# Fitting an antibody to a monooxygenase surface

How can a binder cover oily side chains when charged ones lie among them? Burying hydrocarbon is favorable, but taking water from a charge is costly unless a partner replaces it. This site on an antibiotic biosynthesis monooxygenase from Actinomycetes poses that problem across helices, loops and strands.

Target sequence: MYVCVNRIRVIGSTEEYERVYREGSDFMATLPGHVRHKLLRSQREPAVYFSVAEWTDAESYRRMCEVPKVREIFDQVSDIIELENHECLIAYQGE

Starting antibody Fv: VH: EVQLVESGGGLIQPGGSLRLSCSASEFTFSRYSMTWVRQAPGKGLEWVSIIYARGSTYYADSVKGRFSISRDDSRNTLYLQMNSLRAEDTAVYYCARDDFNIFSRYNSRYIAIWGQGTMVTVSS VL: QSALTQPPSASGSPGQSVTISCTGTRSDDVNPDLISWYQQHPGKAPKLIISENNKRQSGVPARFSGSKSGNRASLTVSGLQTEDEADYYCSSYDLRRRKYVFGTGTKVTVL

The predicted pose of the binder on its target:
Amino acid sequence: MYVCVNRIRVIGSTEEYERVYREGSDFMATLPGHVRHKLLRSQREPAVYFSVAEWTDAESYRRMCEVPKVREIFDQVSDIIELENHECLIAYQGE
Amino acid sequence: EVQLVESGGGLIQPGGSLRLSCSASEFTFSRYSMTWVRQAPGKGLEWVSIIYARGSTYYADSVKGRFSISRDDSRNTLYLQMNSLRAEDTAVYYCARDDFNIFSRYNSRYIAIWGQGTMVTVSS
Amino acid sequence: QSALTQPPSASGSPGQSVTISCTGTRSDDVNPDLISWYQQHPGKAPKLIISENNKRQSGVPARFSGSKSGNRASLTVSGLQTEDEADYYCSSYDLRRRKYVFGTGTKVTVL
């Protein structure tokens, strides 16, 4: 399981960011190796989000990152987000 | 094949105005940010302006207040309106398509597709 | 990130390696972490050859490679060929300022 965690600061319309995220997530869900996505609103920092995306392996994640349509979708908000990407493996998973 | 074709360059006197056009084909124009980059004869590349897919615009300090970037998504065309032209605006002007990678450590942007350029000469 | 500095020239014989540096000024308000490289032959438009420090673009020969360490990025052309004679520019994009910055440019000559 390969997990991507992003911290996203939105410096523009949060409604527009959430709309574009849904469009992008729906498309990524059609790609091989997708497991699930979550977009989380921070309750402590205004206009900050965390996204958590699970992929079966690093290769399927890497292939998704190279799909041009993913880039096209997210360019719709590229001027209003600041993003920090973290690629992770699960170190522990509780019940 | 993705193509960008600039037009509207020419010779103009200082203080004059000129409008550049860039016709885009073979991609979904409305989904991409677009930029202008210029190159004075014998000099390096200088970024001029960007227009994002959502329509927001930004300019280099050297042209701010004189140049205006715009787009017409229904005609797949990018524009650069250049007013109050100066001799130092003499350059080849390149229309360019930006690419955005949200999956880099910090989201990255670079200029993947360039037109062939149009020459603007500002001279008395 | 008002300046990305490159050597004005570099040269090598066919088959040799040439490395071009791209150094940002020390600037915390500039993010030099992601550098792109452009090749420009005389009279032609620039062409993107490397993005994101080391990602070679489609159709670019494997002899072109990029790297970055700290505030210094490098483009290396191994096995230099005559068609590699061109001007090379590094560039970065500053998201907070919404602008690109280009390096000063390097003319590569094949001897």

All structures and binding effects here are computed, and only experiments could confirm them. Binder residues are marked VH or VL, and unmarked residues belong to the target. Numbering runs sequentially along each chain. Each step starts from the best design so far and is judged against it.

## The helical face and its borders

Q: VH Y52 rests against D79, and VH S104 grazes L83 and N85. In the model, does VH Y52R+S104N tighten or loosen the complex?

A: Neither; it is about unchanged, and the starting design stays. The arginine forms salt bridges with D75 and D79 and a hydrogen bond to S78, but lost hydrogen bonds elsewhere, to D79 and N85, may offset these.

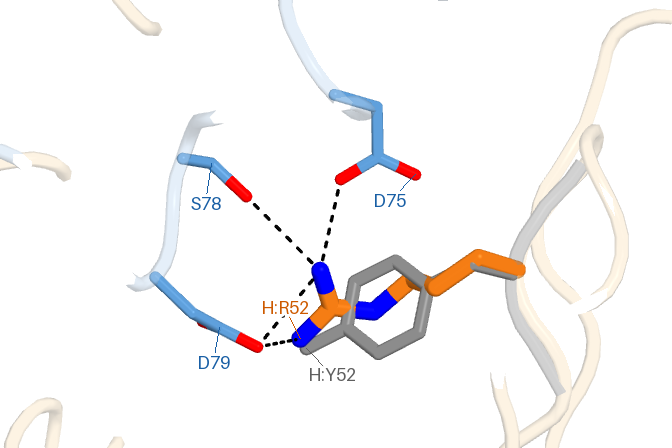
VH Y52R near D75, S78 and D79, with the old binder laid onto the new pose (old side chain gray, new orange, target blue). In every panel, a dashed line is a polar contact in that particular model; the text goes by what most predictions agree on, which may be fewer bonds.

Q: VH F103 lies against M64, C65 and V70. Is VH F103Q predicted to be better, worse or a tie?

A: A tie, so phenylalanine stays. Glutamine meets Y61 and C65, suggesting that this patch does not demand an aromatic ring.

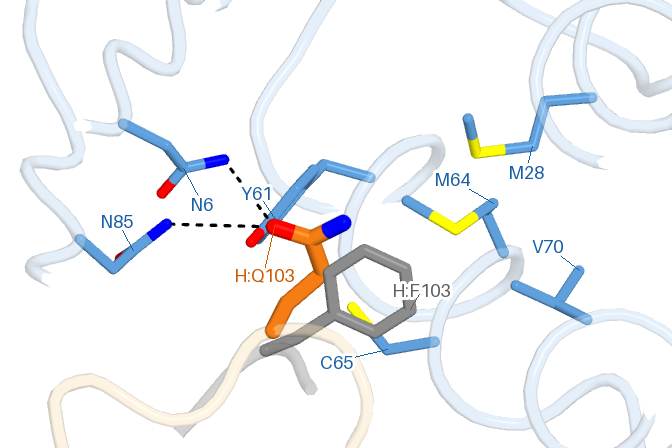
VH F103Q among target residues including Y61, M64, C65 and V70.

Q: VH R109 makes a salt bridge with D75 and a hydrogen bond to S78. Should VH R109F go into affinity maturation?

A: Yes; predicted binding improves, and we keep it. The ring leans on S78, while VH F100 gains contact with I81. Perhaps arginine's polar bonds do not repay the cost of shedding its water.

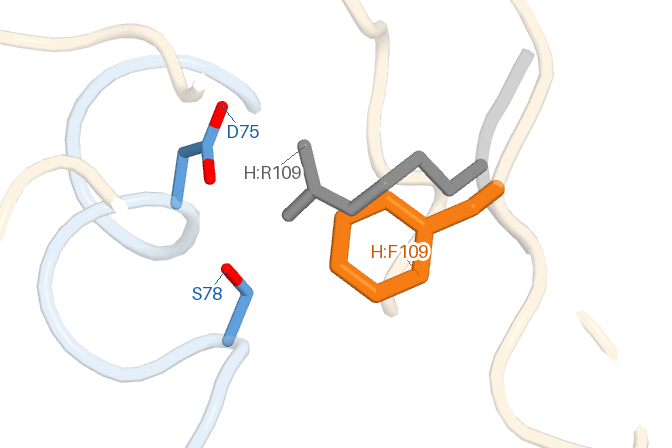
VH R109F beside D75 and S78.

## Strand backbone and helix flank

Q: VH S56 hydrogen-bonds to D79, while VH N107 touches L83 and bonds to the backbone of I81 and L83. Does VH S56G+N107D hold on as well?

A: No; it is predicted to hold far less well and is dropped. No reliable pose emerges. Adding a carboxylate near an acidic surface may hurt, but so may losing the serine.

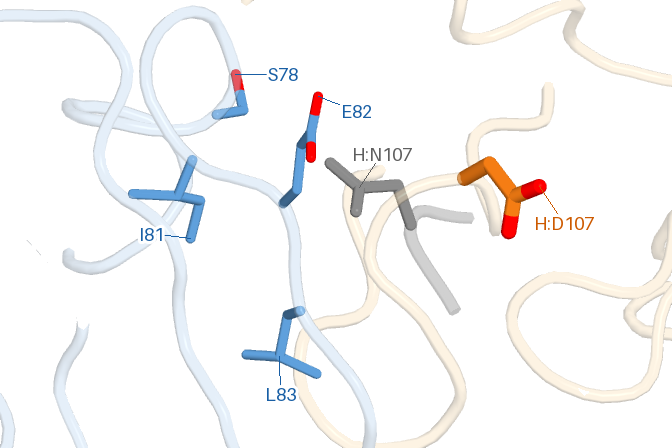
VH N107D with S78, I81, E82 and L83.

Q: VH R105 shares a backbone-to-backbone hydrogen bond with N85. Does VH R105N tighten or loosen the modelled complex?

A: It loosens it, so arginine stays. The bond survives, and the contacts do not explain the loss.

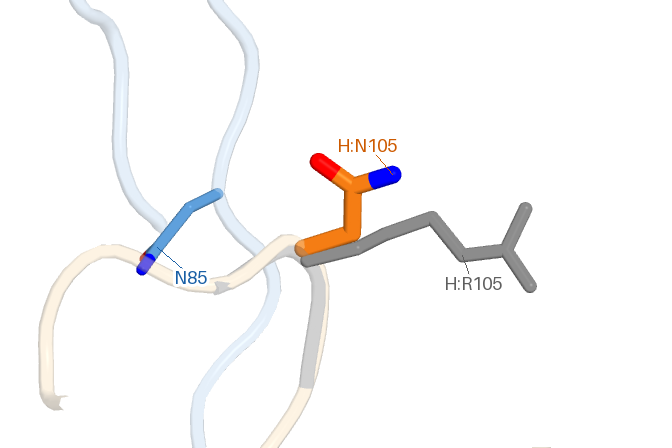
VH R105N beside N85.

Q: VH R31 pairs with the charge of E23 and touches E72. How should we tag VH R31P: better, worse or tie?

A: A predicted tie, and it is not adopted. Proline keeps the E72 contact without the salt bridge, which suggests that this bridge contributes little.

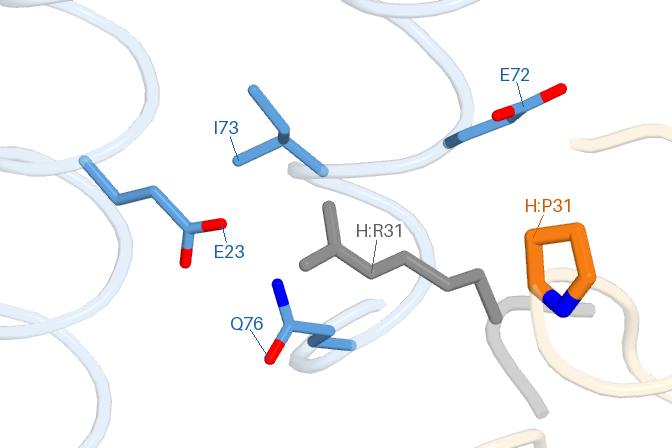
VH R31P with E23, E72, I73 and Q76.

Q: VH A53 only brushes D75 and Q76. Does VH A53M belong in affinity maturation?

A: No; it undermines predicted binding. Methionine makes fuller contact with both residues, but confining its long, flexible chain may cost more than that earns.

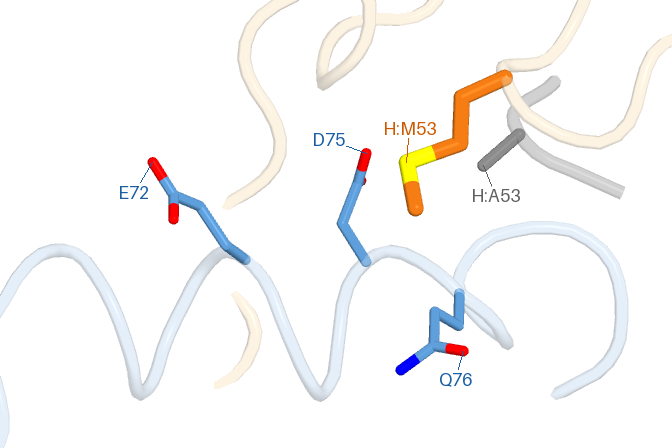
VH A53M with E72, D75 and Q76.

## Around target F74

Q: VH I102 sits against F74 and L83. Does VH I102V still hold on as well?

A: Yes, and even better in the model, so it is carried forward. Valine keeps both contacts, and its backbone and that of VH S104 gain hydrogen bonds to N85. The smaller side chain may let the loop settle against the strand.

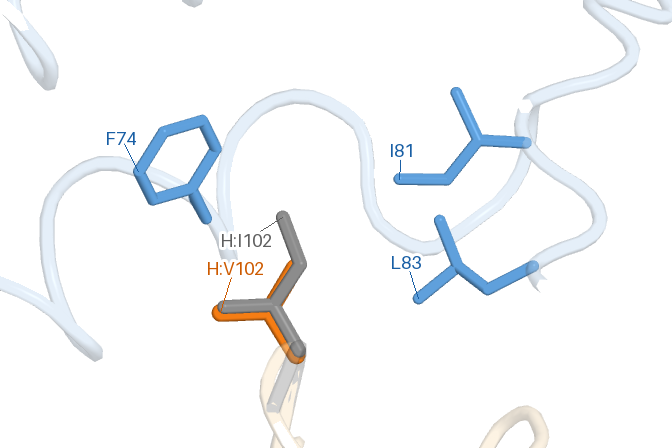
VH I102V with F74, I81 and L83.

Q: VH V102 now touches F74 and L83 and bonds to N85. Does VH V102P tighten or loosen the computed complex?

A: It tightens it, and we keep proline. Its ring meets R71 and F74, the N85 bond persists, and VH S33 gains a hydrogen bond to D75. Proline's restricted backbone may hold the loop in a shape that fits.

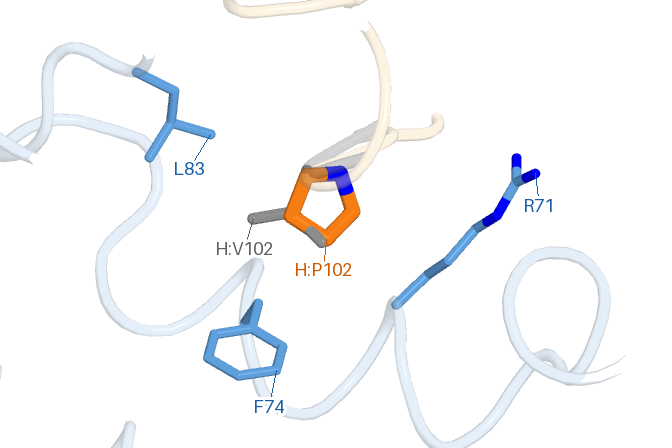
VH V102P with R71, F74 and L83.

Q: VH Y32 touches and hydrogen-bonds to E72, while VH F100 spans F74, D75, S78, I81 and L83. Is VH Y32K+F100S better, worse or a tie?

A: Far worse by prediction, and it is discarded. Lysine forms a salt bridge with D75, serine bonds to R71 and D75, and VH S33 loses its D75 bonds. The new polar contacts probably cannot replace the aromatic packing, though neither mutation is tested alone.

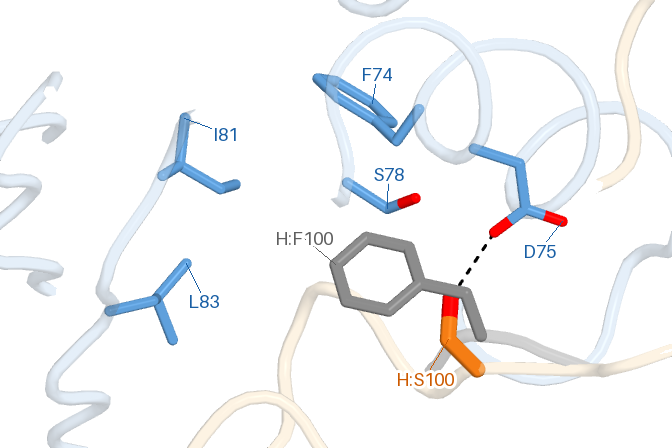
VH F100S with F74, D75, S78, I81 and L83.

## CDR-H2 and the CDR3 loops

Q: VH A53 scarcely reaches D75, and VH R105 pairs with the N85 backbone. Should VH A53V+R105Y go into affinity maturation?

A: Yes; the pair boosts predicted binding and is kept. Valine fits against D75 and Q76, and tyrosine preserves the backbone bond. Compact valine may fill this space more cheaply than methionine, but either mutation could supply the gain.

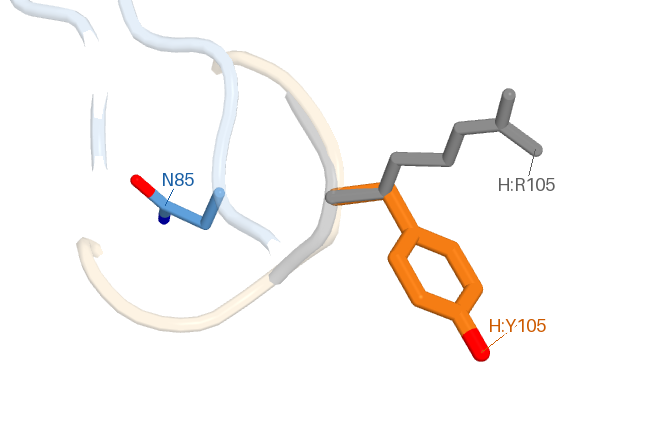
VH R105Y beside N85.

Q: VH Y52 still rests on D79. Does VH Y52K hold the target as well as before?

A: No; its predicted hold is much weaker, so tyrosine stays. Lysine touches D79 without a salt bridge, while VH Y32 loses E72 and VH S33 loses its backbone bond to D75. Since arginine is tolerated in the first step, a flat group may matter more here than charge.

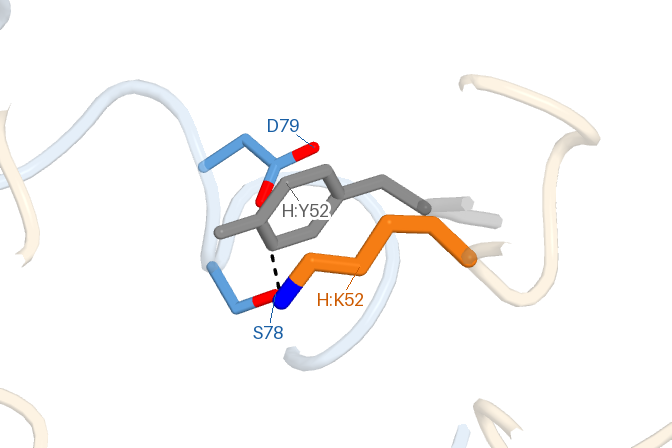
VH Y52K with S78 and D79.

Q: VH R54 contacts E16 and Q76, and VL L95 contacts E82. Does VH R54K + VL L95N tighten or loosen the modelled complex?

A: It loosens it greatly and is dropped. Lysine keeps Q76 and pairs with E16 but sits near positive R19. Asparagine finds no steady partner, and the N85 bonds from VH P102 and VH S104 give way to one from VH F103. Losing the leucine may disturb CDR-H3.

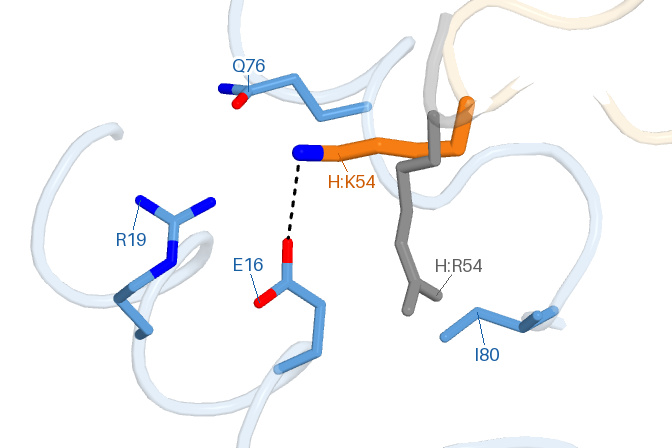
VH R54K with E16, R19, Q76 and I80.

Q: VH R54 contacts E16 and Q76, while VH N107 touches E82 and L83 and bonds to the I81 and L83 backbone. Which tag suits VH R54K+N107G: better, worse or tie?

A: Better in the prediction, and both are kept. Lysine touches Q76, again near R19, and glycine hardly reaches L83. VH Y52, VH S56 and VH Y105 gain contacts, perhaps because glycine lets the loops reseat. The shared lysine points suspicion at VL L95N for the previous loss, without proving lysine helpful.

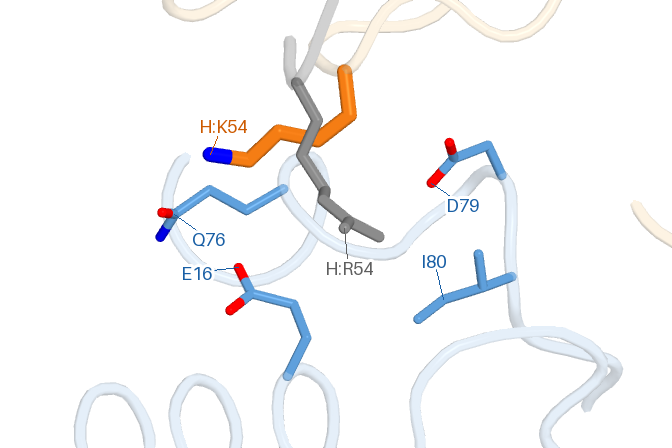
VH R54K with E16, Q76, D79 and I80.

## Around target R71, D75 and N85

Q: VH P102 nestles against R71 and F74 and bonds to N85. Should VH P102S enter affinity maturation?

A: No; computed binding weakens. Serine retains F74 and the N85 bond but loses R71, and probably proline's stiffening of the loop too.

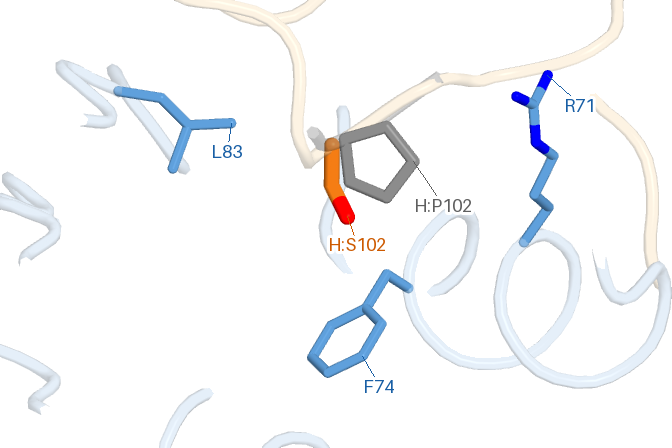
VH P102S with R71, F74 and L83.

Q: VH S33 bonds to D75 through both backbone and side chain, and VH Y106 skims L83. Does VH S33N+Y106W hold on as well?

A: No; it holds far less well in the model and is set aside. Asparagine bonds to D75 and S78, and tryptophan reaches E84. However, the backbone bond to D75 disappears, as does the bond from VL R98 to S78. Either larger side chain may disrupt a close fit.

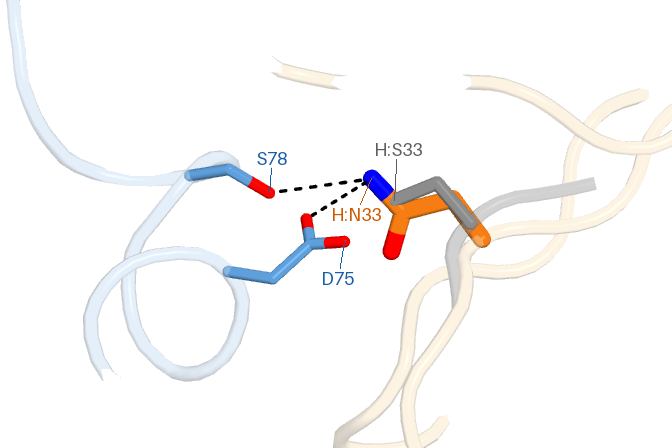
VH S33N with D75 and S78.

Q: VL E52 forms a salt bridge with R71 but lies near negative E66. Does VL E52R tighten or loosen the predicted complex?

A: It loosens it, so glutamate stays. Arginine reverses the arrangement, pairing with E66 while approaching positive R71. Of the two, R71 appears the more valuable partner.

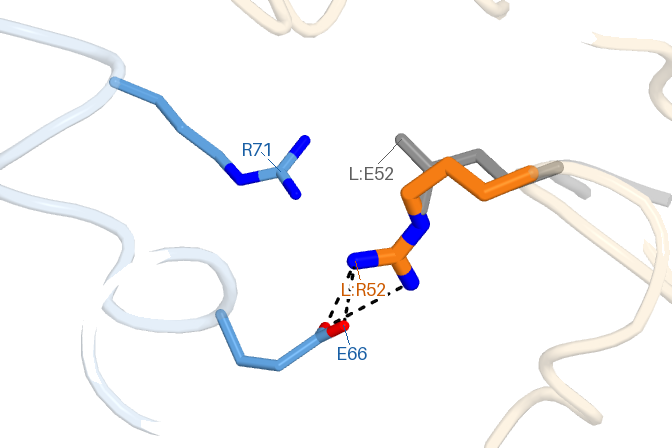
VL E52R with E66 and R71.

Q: VH S104 bonds to N85 through its backbone. Is VH S104A better, worse or a tie?

A: A computed tie, and serine stays. Alanine makes the same bond, so the hydroxyl seems dispensable.

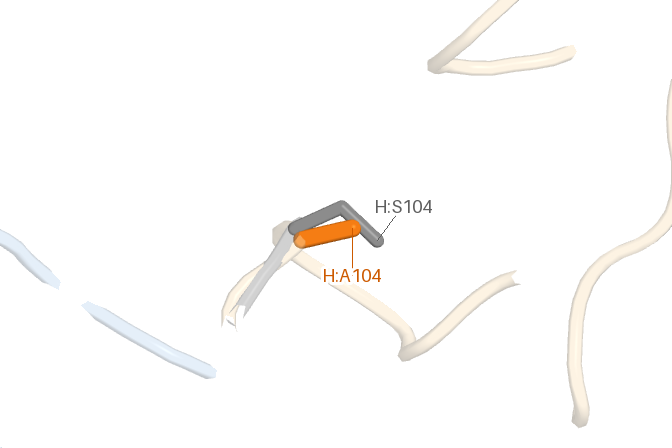
VH S104A, with no target residue close enough to draw.

## The whole interface

The best design overall carries VH A53V+R54K+I102P+R105Y+N107G+R109F, with VL unchanged. It is predicted to bind far better than the start, through a confidently modelled interface.

Final sequence: VH: EVQLVESGGGLIQPGGSLRLSCSASEFTFSRYSMTWVRQAPGKGLEWVSIIYVKGSTYYADSVKGRFSISRDDSRNTLYLQMNSLRAEDTAVYYCARDDFNPFSYYGSFYIAIWGQGTMVTVSS VL: QSALTQPPSASGSPGQSVTISCTGTRSDDVNPDLISWYQQHPGKAPKLIISENNKRQSGVPARFSGSKSGNRASLTVSGLQTEDEADYYCSSYDLRRRKYVFGTGTKVTVL

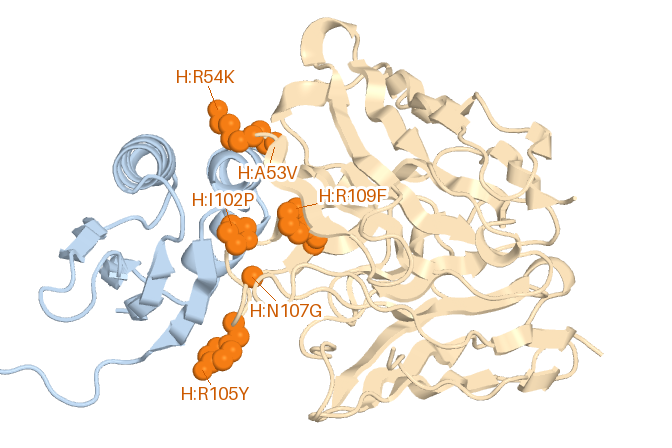
The final complex, with the target pale blue, the binder pale orange and side chains that differ from the start as orange spheres.

The predictions favor a largely nonpolar CDR-H3 centre: aromatic VH F100 and VH F109 over D75 and S78, and compact, rigid VH P102 against R71 and F74. VH F103 covers M64, C65 and V70, though glutamine is tolerated there. The backbones of VH P102, VH S104 and VH Y105 hydrogen-bond to N85.

Around that centre, they favor small, polar VH S33 at D75, aromatic VH Y32 at E72 and VH Y52 at D79, and acidic VL E52 facing R71. Support for VH Y32, VH S33 and VH F100 comes only from paired mutations, as does that for VH V53, VH K54, VH Y105, VH G107 and VL L95.

The predictions discourage lysine at VH 52, methionine at VH 53, serine at VH 102, asparagine at VH 105 and charge reversal at VL 52. Acidic as this surface is, they reward close fit and loop shape more reliably than added salt bridges.